# Reading a helical face: a nanobody against a YdeI/OmpD-associated family protein

What stands out on this target surface? An aspartate does: a negative charge on a helix, with hydrophobic side chains close by. The target is a YdeI/OmpD-associated family protein from unclassified Chryseobacterium, and the sequence shown may be one domain of it.

Target sequence: GVTLKKAAPTKTEIAVPDEFQNVLDLNKKALDIFQNASPSFRKEYINWIMEAKTETTRNKRMEQAIEWISEGKGRNWKYEKKK

That aspartate is Asp25. Around it, the helices present Val23, Leu26, Leu31 and Met62, along with polar Gln21, Asn22 and Asn59 and charged Glu19, Lys28 and Glu63. A binder here has to satisfy both greasy and charged neighbors.

The binder is a nanobody, a single antibody domain that reaches its target mainly through three loops, CDR1, CDR2 and CDR3. Its residues are numbered sequentially along the chain.

Starting design: EVQLQASGGGLVQAGGSLRLSCAASGRISSNAPIAWFRQAPGKEREFVTAILWSDGFTSYTDSVKGRFTISRDNAKNTVYLEMNSLKPEDTAVYYCATSRDGKRVTVSELLGYGYWGQGTQVTVSS

A model of the two together, with the target as the first chain:
Amino acid sequence: GVTLKKAAPTKTEIAVPDEFQNVLDLNKKALDIFQNASPSFRKEYINWIMEAKTETTRNKRMEQAIEWISEGKGRNWKYEKKK
Amino acid sequence: EVQLQASGGGLVQAGGSLRLSCAASGRISSNAPIAWFRQAPGKEREFVTAILWSDGFTSYTDSVKGRFTISRDNAKNTVYLEMNSLKPEDTAVYYCATSRDGKRVTVSELLGYGYWGQGTQVTVSS
């Protein structure tokens, strides 16, 4: 039989939208960092991109995401303070 | 099924410019990359640049950033590569390639590109 549910079903709670996956695939450094990052790191970027109300804004967010991810920065890195 | 034809190669002096074309017959998947690779004699084929067919997002290998520009014309089913400030190191046969419909590829990996054009020779004299 199938094992009982014993862990949260989500290592990555939100699937990466195809359009963002395609952009990540163009940028190996960003892709590698994104894949190895925490689920919350990935979820924050995905949510931010998908909240865009226009295609123009969504595309700008994807460009910005690639740049920040390549530097190892979370979506809110600019507003985060060191403890 | 897609057939690709690269053209526009030639001989230029260092510092010169060329424009390559990659014309497709058949439908290119909306989420597919169209990529340029190049191969110098005796060397492995290497990634140069790519564009996503539907979104227009681009990627460039570091050695061509600022010198090469990839673009697309969806109505003509064609991708262009504008090559400026050419160097002897750019000498190679240039190939264009794309993936099958729905097939995901990592842009720098040759393995995932299912459709390849015949190459066009670019020669940059010093």
């Amino acid at each position: 039989g199938v094992t009982l549910k014993k862990a949260a079903p989500t290592k990555t709670e939100i699937a990466v939208p195809d359009e963002f996956q395609n952009v990540l695939d163009l940028n190996k450094k960003a892709l590698d960092i994104f894949q190895n990052a925490s689920p919350s790191f990935r979820k924050e970027y995905i949510n931010w991109i998908m909240e865009a109300k226009t295609e123009t804004t969504r595309n700008k967010r994807m460009e910005q995401a690639i740049e920040w991810i390549s530097e190892g920065k979370g979506r809110n890195w600019k507003y985060e303070k060191k403890k | 099924e897609v057939q690709l034809q690269a053209s526009g190669g030639g001989l230029v002096q260092a510092g010169g410019s060329l424009r390559l074309s990659c014309a497709a017959s058949g439908r290119i998947s909306s989420n597919a990359p169209i990529a340029w690779f190049r191969q110098a004699p005796g060397k492995e084929r290497e990634f140069v640049t790519a564009i996503l067919w539907s979104d227009g997002f681009t990627s460039y290998t570091d050695s061509v950033k600022g010198r090469f520009t990839i673009s697309r014309d969806n109505a003509k089913n064609t991708v262009y590569l504008e090559m400026n400030s050419l160097k002897p190191e750019d000498t190679a046969v240039y190939y264009c390639a794309t993936s099958r419909d729905g097939k995901r590829v990592t842009v720098s990996e040759l393995l995932g590109y299912g459709y390849w054009g015949q190459g066009t020779q670019v020669t940059v004299s010093s």

Structures and outcomes alike are computed, not measured: the effects below are likely, but they remain unverified predictions from a structural model. For the starting design, the model offers no placement on the target that can be trusted, so its contacts cannot be read. Each round changes the working design, meaning the best one so far.

## Round 1: What happens when CDR3 takes Val105 to Ile and Val107 to Pro?

Prediction: the pair comes out behind the starting design, which remains the working design. Neither version has a dependable pose, so contacts cannot explain the result. Isoleucine is only slightly larger than valine, whereas proline stiffens the backbone, so proline may be the more disruptive change. That is an inference, since the two mutations are not tested apart.

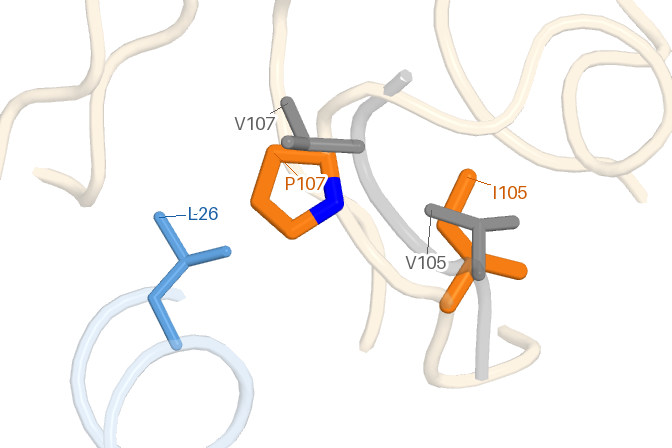
Val105 to Ile and Val107 to Pro near target Leu26, with the old binder laid onto the new pose; the old side chains are gray, the new ones orange and the target's residue blue. The close-ups each come from a single predicted structure, whose polar contacts are dashed; the text follows the consensus of the predictions, so the two can differ.

## Round 2: What does Thr106 to Ile do in CDR3?

Prediction: this single mutation is predicted to stabilize the complex, and it is carried forward. The pose now becomes readable, with Ile106 resting against the target's Lys28 and Leu31. The likely reason is polarity: isoleucine replaces threonine's hydroxyl with more hydrocarbon, which suits Leu31 and the carbon chain of Lys28. What Thr106 did beforehand is unknown, because the earlier pose is unreliable.

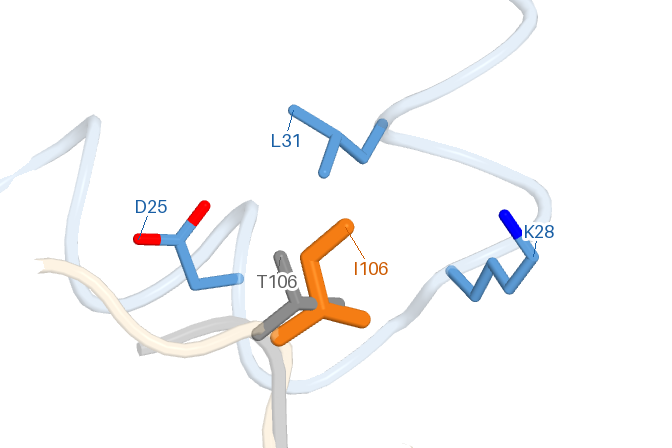
Thr106 to Ile, with target residues Asp25, Lys28 and Leu31.

## Round 3: Can Met stand in for Phe57 in CDR2?

Prediction: predicted affinity falls sharply, and the working design stays as it was. There, Phe57 lies against the target's Val23, Asn59, Met62 and Glu63. With Met57 the model no longer settles on a reliable pose, so no replacement contacts can be described. Methionine is hydrophobic too, but it is flexible and has no aromatic ring, so it probably fills this spot less well. Nothing else changes here, so the predicted loss belongs to this mutation.

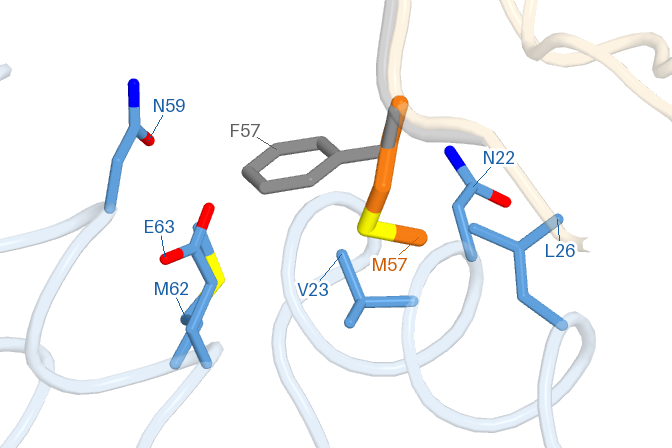
Phe57 to Met, laid onto the earlier design's pose, with target residues Asn22, Val23, Leu26, Asn59, Met62 and Glu63.

## Round 4: How does the design take Asn31 to Glu, Arg104 to Lys and Val107 to Leu together?

Prediction: the triple mutant is predicted to destabilize the complex by a wide margin, and it is dropped. In the working design, CDR1's Asn31 only grazes the target's Asn22. In CDR3, Arg104 sits against Gln21 and forms a salt bridge with Asp25, while Val107 touches Asp25 and Leu26 and shares a backbone-to-backbone hydrogen bond with Asp25. None of these can be traced in the mutant, whose pose is uncertain. Lysine keeps arginine's positive charge, so a change of charge at 104 cannot be the explanation. The three effects remain tangled.

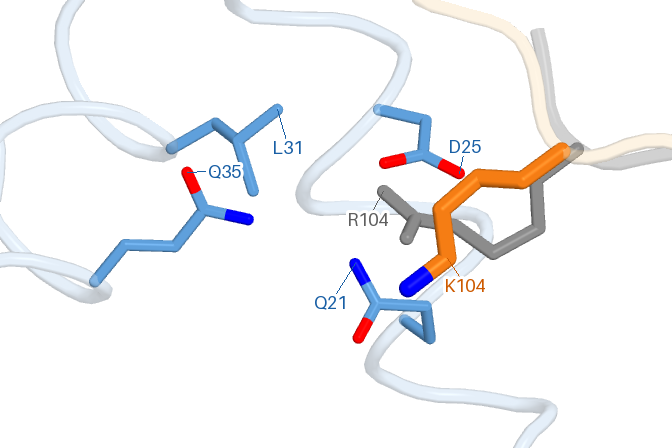
Arg104 to Lys, laid onto the earlier design's pose, with target residues Gln21, Asp25, Leu31 and Gln35.

## Round 5: What if Asn31 becomes Gln, Phe57 becomes Tyr and Val107 becomes Arg?

Prediction: this set lands far behind the working design, which is kept. Asn31 has little contact to lose, but Phe57 covers Val23, Asn59, Met62 and Glu63, and Val107 sits by Asp25 and Leu26. The mutant has no pose firm enough to show what becomes of them. One plausible cost is placing a long, charged arginine where a small hydrophobic valine meets Leu26, even with Asp25 nearby. The share owed to each mutation is unknown.

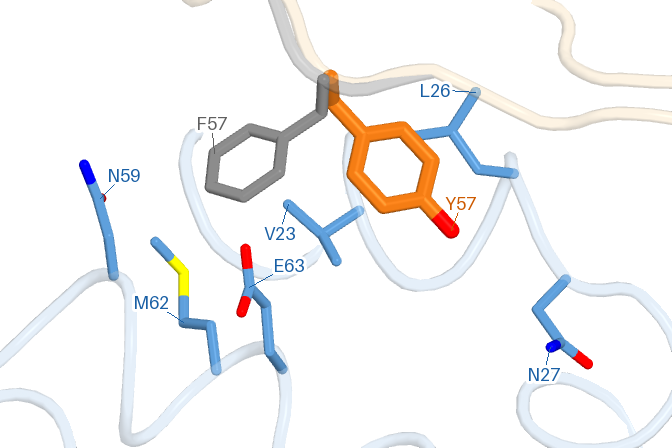
Phe57 to Tyr, laid onto the earlier design's pose, with target residues Val23, Leu26, Asn27, Asn59, Met62 and Glu63.

## Round 6: Does Asn31 to Asp change the picture when Phe57 becomes Met?

Prediction: the pair comes out well behind, and neither mutation is carried forward. Phe57's contacts with Val23, Asn59, Met62 and Glu63 can no longer be seen in a trustworthy pose, nor can Asn31's light touch on Asn22. Methionine alone already brings a large predicted loss in round 3, so its poorer fit is probably enough to account for this one. The round therefore says little about Asp31 itself.

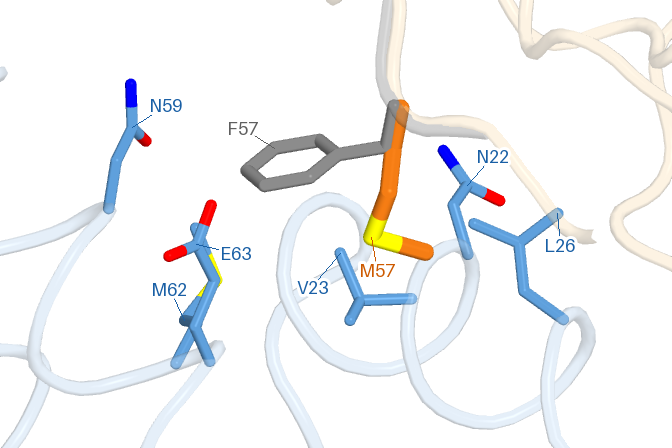
Phe57 to Met, laid onto the earlier design's pose, with target residues Asn22, Val23, Leu26, Asn59, Met62 and Glu63.

## Round 7: How do Phe57 to His and Thr58 to Trp fare side by side in CDR2?

Prediction: predicted affinity drops by a large amount, and the working design stands. Phe57 is the major contact of the two, while Thr58 merely brushes the target's Leu26. Both mutant residues are aromatic, yet the model finds no dependable arrangement for them. Histidine is more polar than phenylalanine, which probably suits Val23 and Met62 less. The much larger Trp58 may contribute as well, and the round cannot separate them.

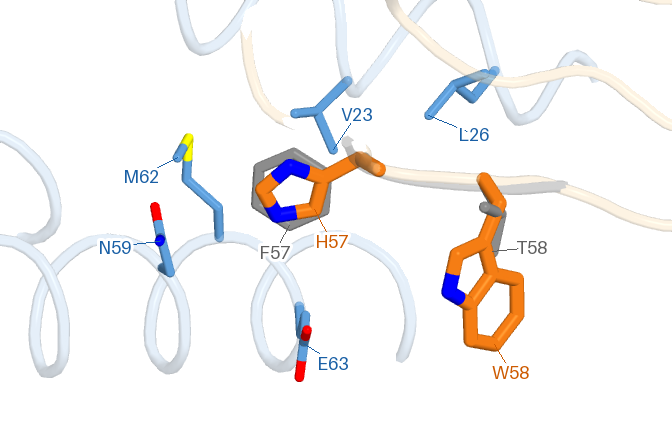
Phe57 to His and Thr58 to Trp, laid onto the earlier design's pose, with target residues Val23, Leu26, Asn59, Met62 and Glu63.

## Round 8: What do Asn31 to Asp, Pro33 to Gln and Asp55 to Asn do as a group?

Prediction: the trio is predicted to stabilize the complex, and all three mutations join the working design. In CDR1, residue 31 keeps its faint contact with Asn22, while Gln33 gains a contact with Leu26 that Pro33 lacked. In CDR2, residue 55 shifts from grazing Glu19 and Asn22 to grazing Val23 and Met62. Elsewhere, CDR3's Glu109 loosens its hold on Lys28. Removing Asp55's negative charge from beside Glu19 may ease a repulsion, but no single mutation can claim the gain.

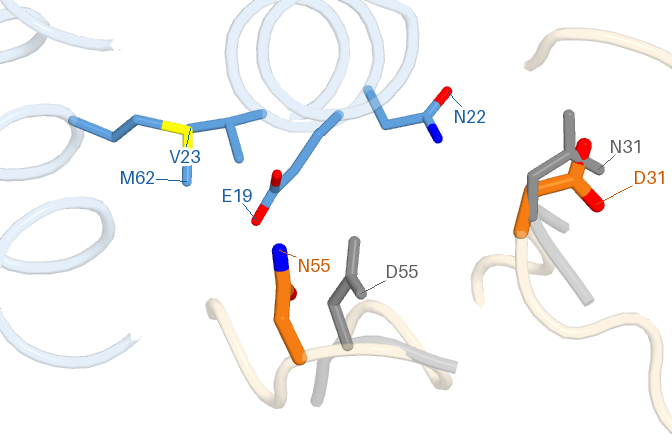
Asp55 to Asn and Asn31 to Asp, with target residues Glu19, Asn22, Val23 and Met62.

## Round 9: What follows from Phe57 to Leu plus Val105 to Asp?

Prediction: the double mutant falls far behind the working design and is set aside. Phe57 still covers Val23, Asn59, Met62 and Glu63 in the working design, and Val105 lightly touches Asp25. Neither contact survives in a form the model can place with confidence. Asp105 would bring a negative charge close to the target's own Asp25, a likely source of repulsion. Leu57 may be just as costly, since the two are changed together.

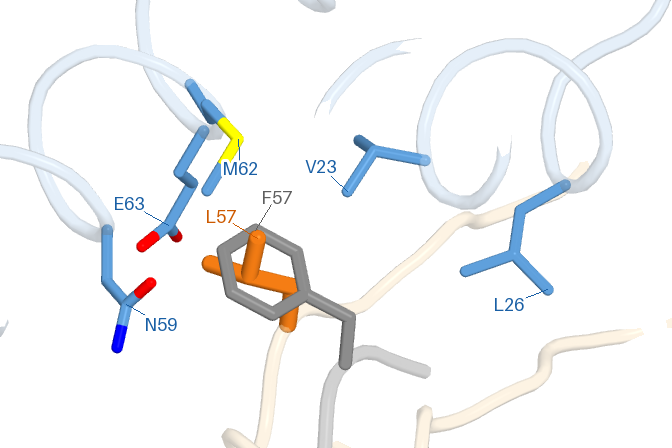
Phe57 to Leu, with target residues Val23, Leu26, Asn59, Met62 and Glu63.

## Round 10: Can the interface absorb Leu52 to Arg, Ile106 to Leu and Glu109 to Asp?

Prediction: the combination is predicted to destabilize the complex strongly, so the working design is unchanged. Leu52, in CDR2, nestles against the target's Asn22, Val23 and Leu26. In CDR3, Ile106 meets Leu31 and Glu109 only skims Lys28. The mutant's pose is too uncertain to show any of this. Arg52 looks the most drastic swap, because it puts a charge where a hydrophobic side chain meets Val23 and Leu26, though the other two are not cleared.

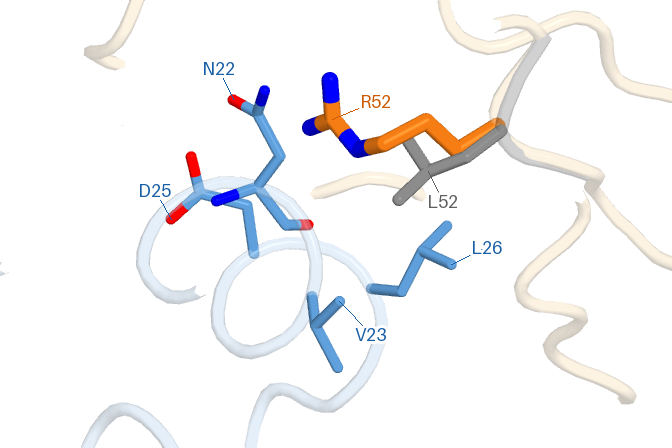
Leu52 to Arg, laid onto the earlier design's pose, with target residues Asn22, Val23, Asp25 and Leu26.

## Round 11: What if Phe57 becomes Lys while Arg104 becomes Gln?

Prediction: predicted affinity falls a long way, and both mutations are discarded. The working design relies on Phe57 against Val23, Asn59, Met62 and Glu63, and on Arg104 beside Gln21 with its salt bridge to Asp25. No reliable pose remains in which to look for either. Glutamine is uncharged and cannot form that salt bridge, which probably accounts for part of the loss. How much comes from Lys57 is not resolved.

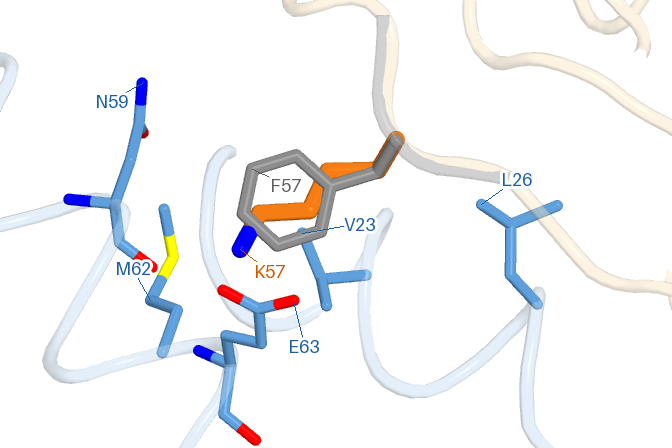
Phe57 to Lys, laid onto the earlier design's pose, with target residues Val23, Leu26, Asn59, Met62 and Glu63.

## Round 12: How do Phe57 to Tyr, Thr58 to Val and Val107 to Thr behave together?

Prediction: the triple mutant comes out far behind, leaving the working design in place. Before the change, Phe57 makes its broad contact, Thr58 grazes Leu26, and Val107 touches Leu26 while its backbone hydrogen-bonds to the backbone of Asp25. Afterwards the model cannot place the loops convincingly. Tyr57 and Thr107 each add a hydroxyl where the binder had a purely hydrophobic side chain, a plausible but unproven cause.

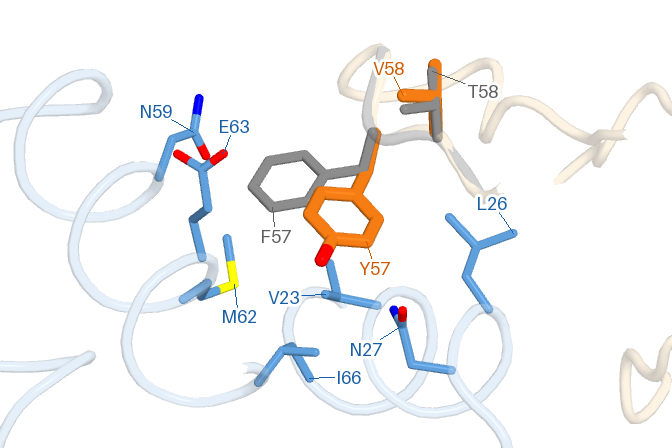
Phe57 to Tyr and Thr58 to Val, laid onto the earlier design's pose, with target residues Val23, Leu26, Asn27, Asn59, Met62, Glu63 and Ile66.

## Round 13: What do Ala50 to Asn, Arg104 to Asn and Glu109 to Gln bring?

Prediction: this group is predicted to destabilize the complex by a large margin and goes no further. Ala50 and Glu109 make only passing contact, with Leu26 and Lys28 respectively. Arg104 does more, lying against Gln21 and pairing with Asp25. Asparagine is shorter and uncharged, so losing the salt bridge is the likeliest cause. The mutant's uncertain pose prevents a direct check, and the other two changes may add to the loss.

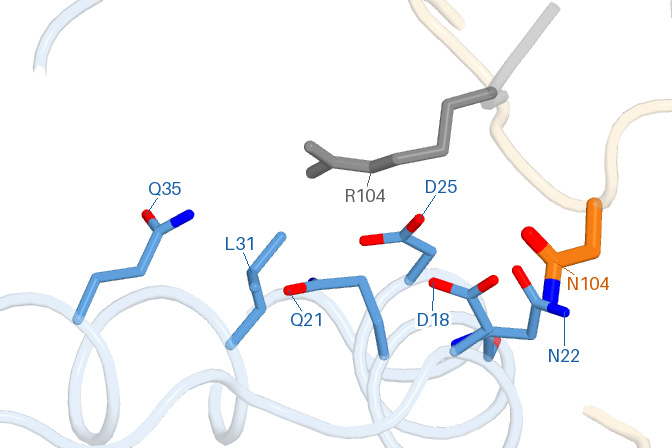
Arg104 to Asn, laid onto the earlier design's pose, with target residues Asp18, Gln21, Asn22, Asp25, Leu31 and Gln35.

## Round 14: What is the effect of Ser54 to Gly in CDR2 and Ser108 to Gly in CDR3?

Prediction: the pair comes out far ahead, and both glycines enter the working design. Neither serine has a lasting contact with the target, and neither glycine gains one, so the contacts do not explain the improvement. Glycine has no side chain and lets a backbone flex more freely, which might help the loops settle, but this is a guess. Nor is it known whether one glycine or both are responsible.

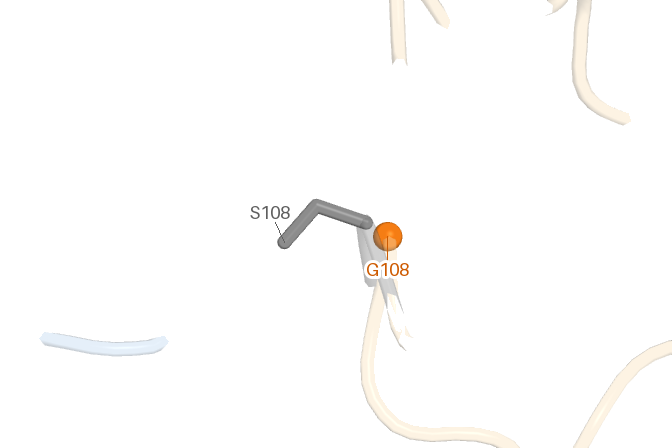
Ser108 to Gly, with no target residue close enough to be drawn.

## Round 15: Can Ser59 become Asp and Arg104 become Phe?

Prediction: the double mutant drops far behind the working design, which is retained. Ser59, in CDR2, touches Leu26 and its side chain hydrogen-bonds to that residue's backbone. Arg104 keeps its place by Gln21 and its salt bridge with Asp25. The mutant yields no pose in which to follow either residue. Phenylalanine carries no charge to answer Asp25, a probable reason for the loss, though Asp59 may matter too.

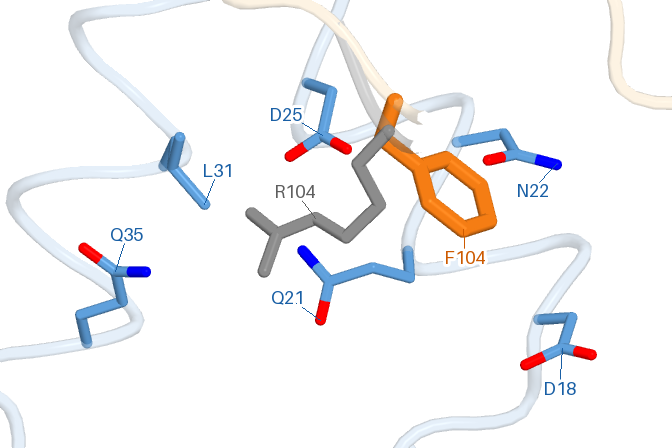
Arg104 to Phe, laid onto the earlier design's pose, with target residues Asp18, Gln21, Asn22, Asp25, Leu31 and Gln35.

## Round 16: Do the milder swaps Phe57 to Leu and Arg104 to Lys hold up together?

Prediction: predicted affinity falls heavily, and the working design is kept. This time the mutant's contacts can be read. Leu57 still meets Val23, Met62 and Glu63 but loses Asn59. Lys104 only skims Asp25, without the salt bridge and without Gln21. Leucine is smaller than phenylalanine and not aromatic, which fits its reduced reach. Similar chemistry is evidently not enough here, although the two losses cannot be weighed separately.

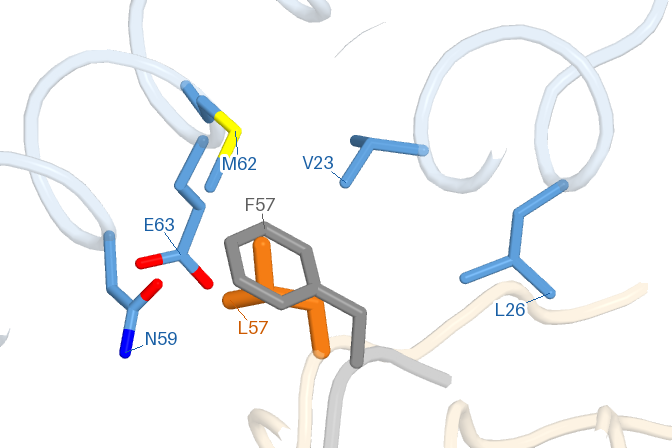
Phe57 to Leu, with target residues Val23, Leu26, Asn59, Met62 and Glu63.

## Round 17: What happens with Phe57 to Gly and Ile106 to Leu?

Prediction: the pair is predicted to destabilize the complex greatly, and neither mutation is adopted. Phe57 holds its usual four target residues, and Ile106 touches Lys28 and Leu31. In the mutant, no placement is secure enough to read. Glycine has no side chain with which to replace the phenylalanine, so that change probably weighs heavily. Leu106 is close to isoleucine in size and polarity, and its own effect stays hidden.

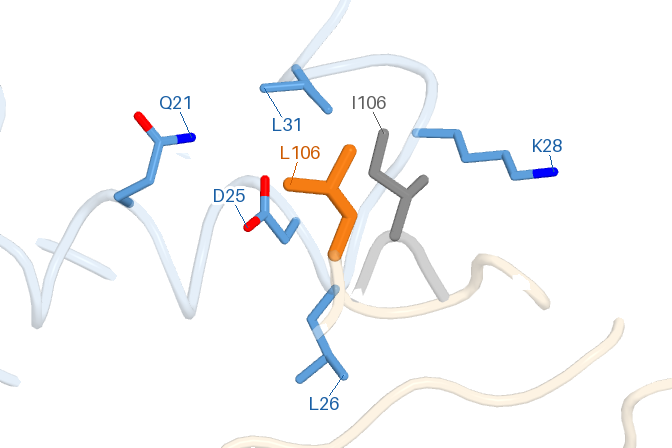
Ile106 to Leu, laid onto the earlier design's pose, with target residues Gln21, Asp25, Leu26, Lys28 and Leu31.

## Which design finishes as the best?

The version set in round 14 does. It carries Asn31 to Asp, Pro33 to Gln, Ser54 to Gly, Asp55 to Asn, Thr106 to Ile and Ser108 to Gly, and it is predicted to be far ahead of the starting design, with a pose the model now treats as confident.

Final design: EVQLQASGGGLVQAGGSLRLSCAASGRISSDAQIAWFRQAPGKEREFVTAILWGNGFTSYTDSVKGRFTISRDNAKNTVYLEMNSLKPEDTAVYYCATSRDGKRVIVGELLGYGYWGQGTQVTVSS

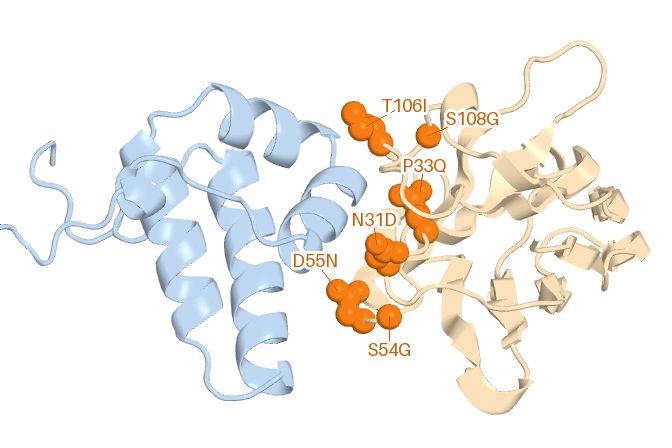
The whole final complex, with the target in pale blue, the binder in pale orange and the side chains that differ from the start as orange spheres.

## What does this target want from a binder?

The predictions favor a large aromatic side chain at binder position 57, against the target's Val23, Asn59, Met62 and Glu63. Phenylalanine is the best found. Methionine fails there on its own, while tyrosine, histidine, leucine, lysine and glycine all fail in company with other changes.

They favor arginine at 104, where it pairs with Asp25 and lies along Gln21. Lysine, glutamine, asparagine and phenylalanine all appear in designs that fall far behind, always with partners, so the case is consistent rather than isolated.

Around Leu26, the predicted interface uses Leu52, Gln33, Ser59 and Val107, the last also bonding through its backbone to Asp25. Keeping 52 hydrophobic, 59 small and able to hydrogen-bond, and 107 a modest hydrophobic residue is the safer course, though the replacements there were tested only in groups. At 106, isoleucine is clearly favored over threonine beside Lys28 and Leu31; leucine is unproven, having appeared only in losing combinations.

Two cautions remain. Adding negative charge near Asp25 or Glu19 looks unwise, though no round tests this alone. And residues that never touch the target can still matter: the glycines at 54 and 108 accompany a large predicted gain that the contacts do not explain.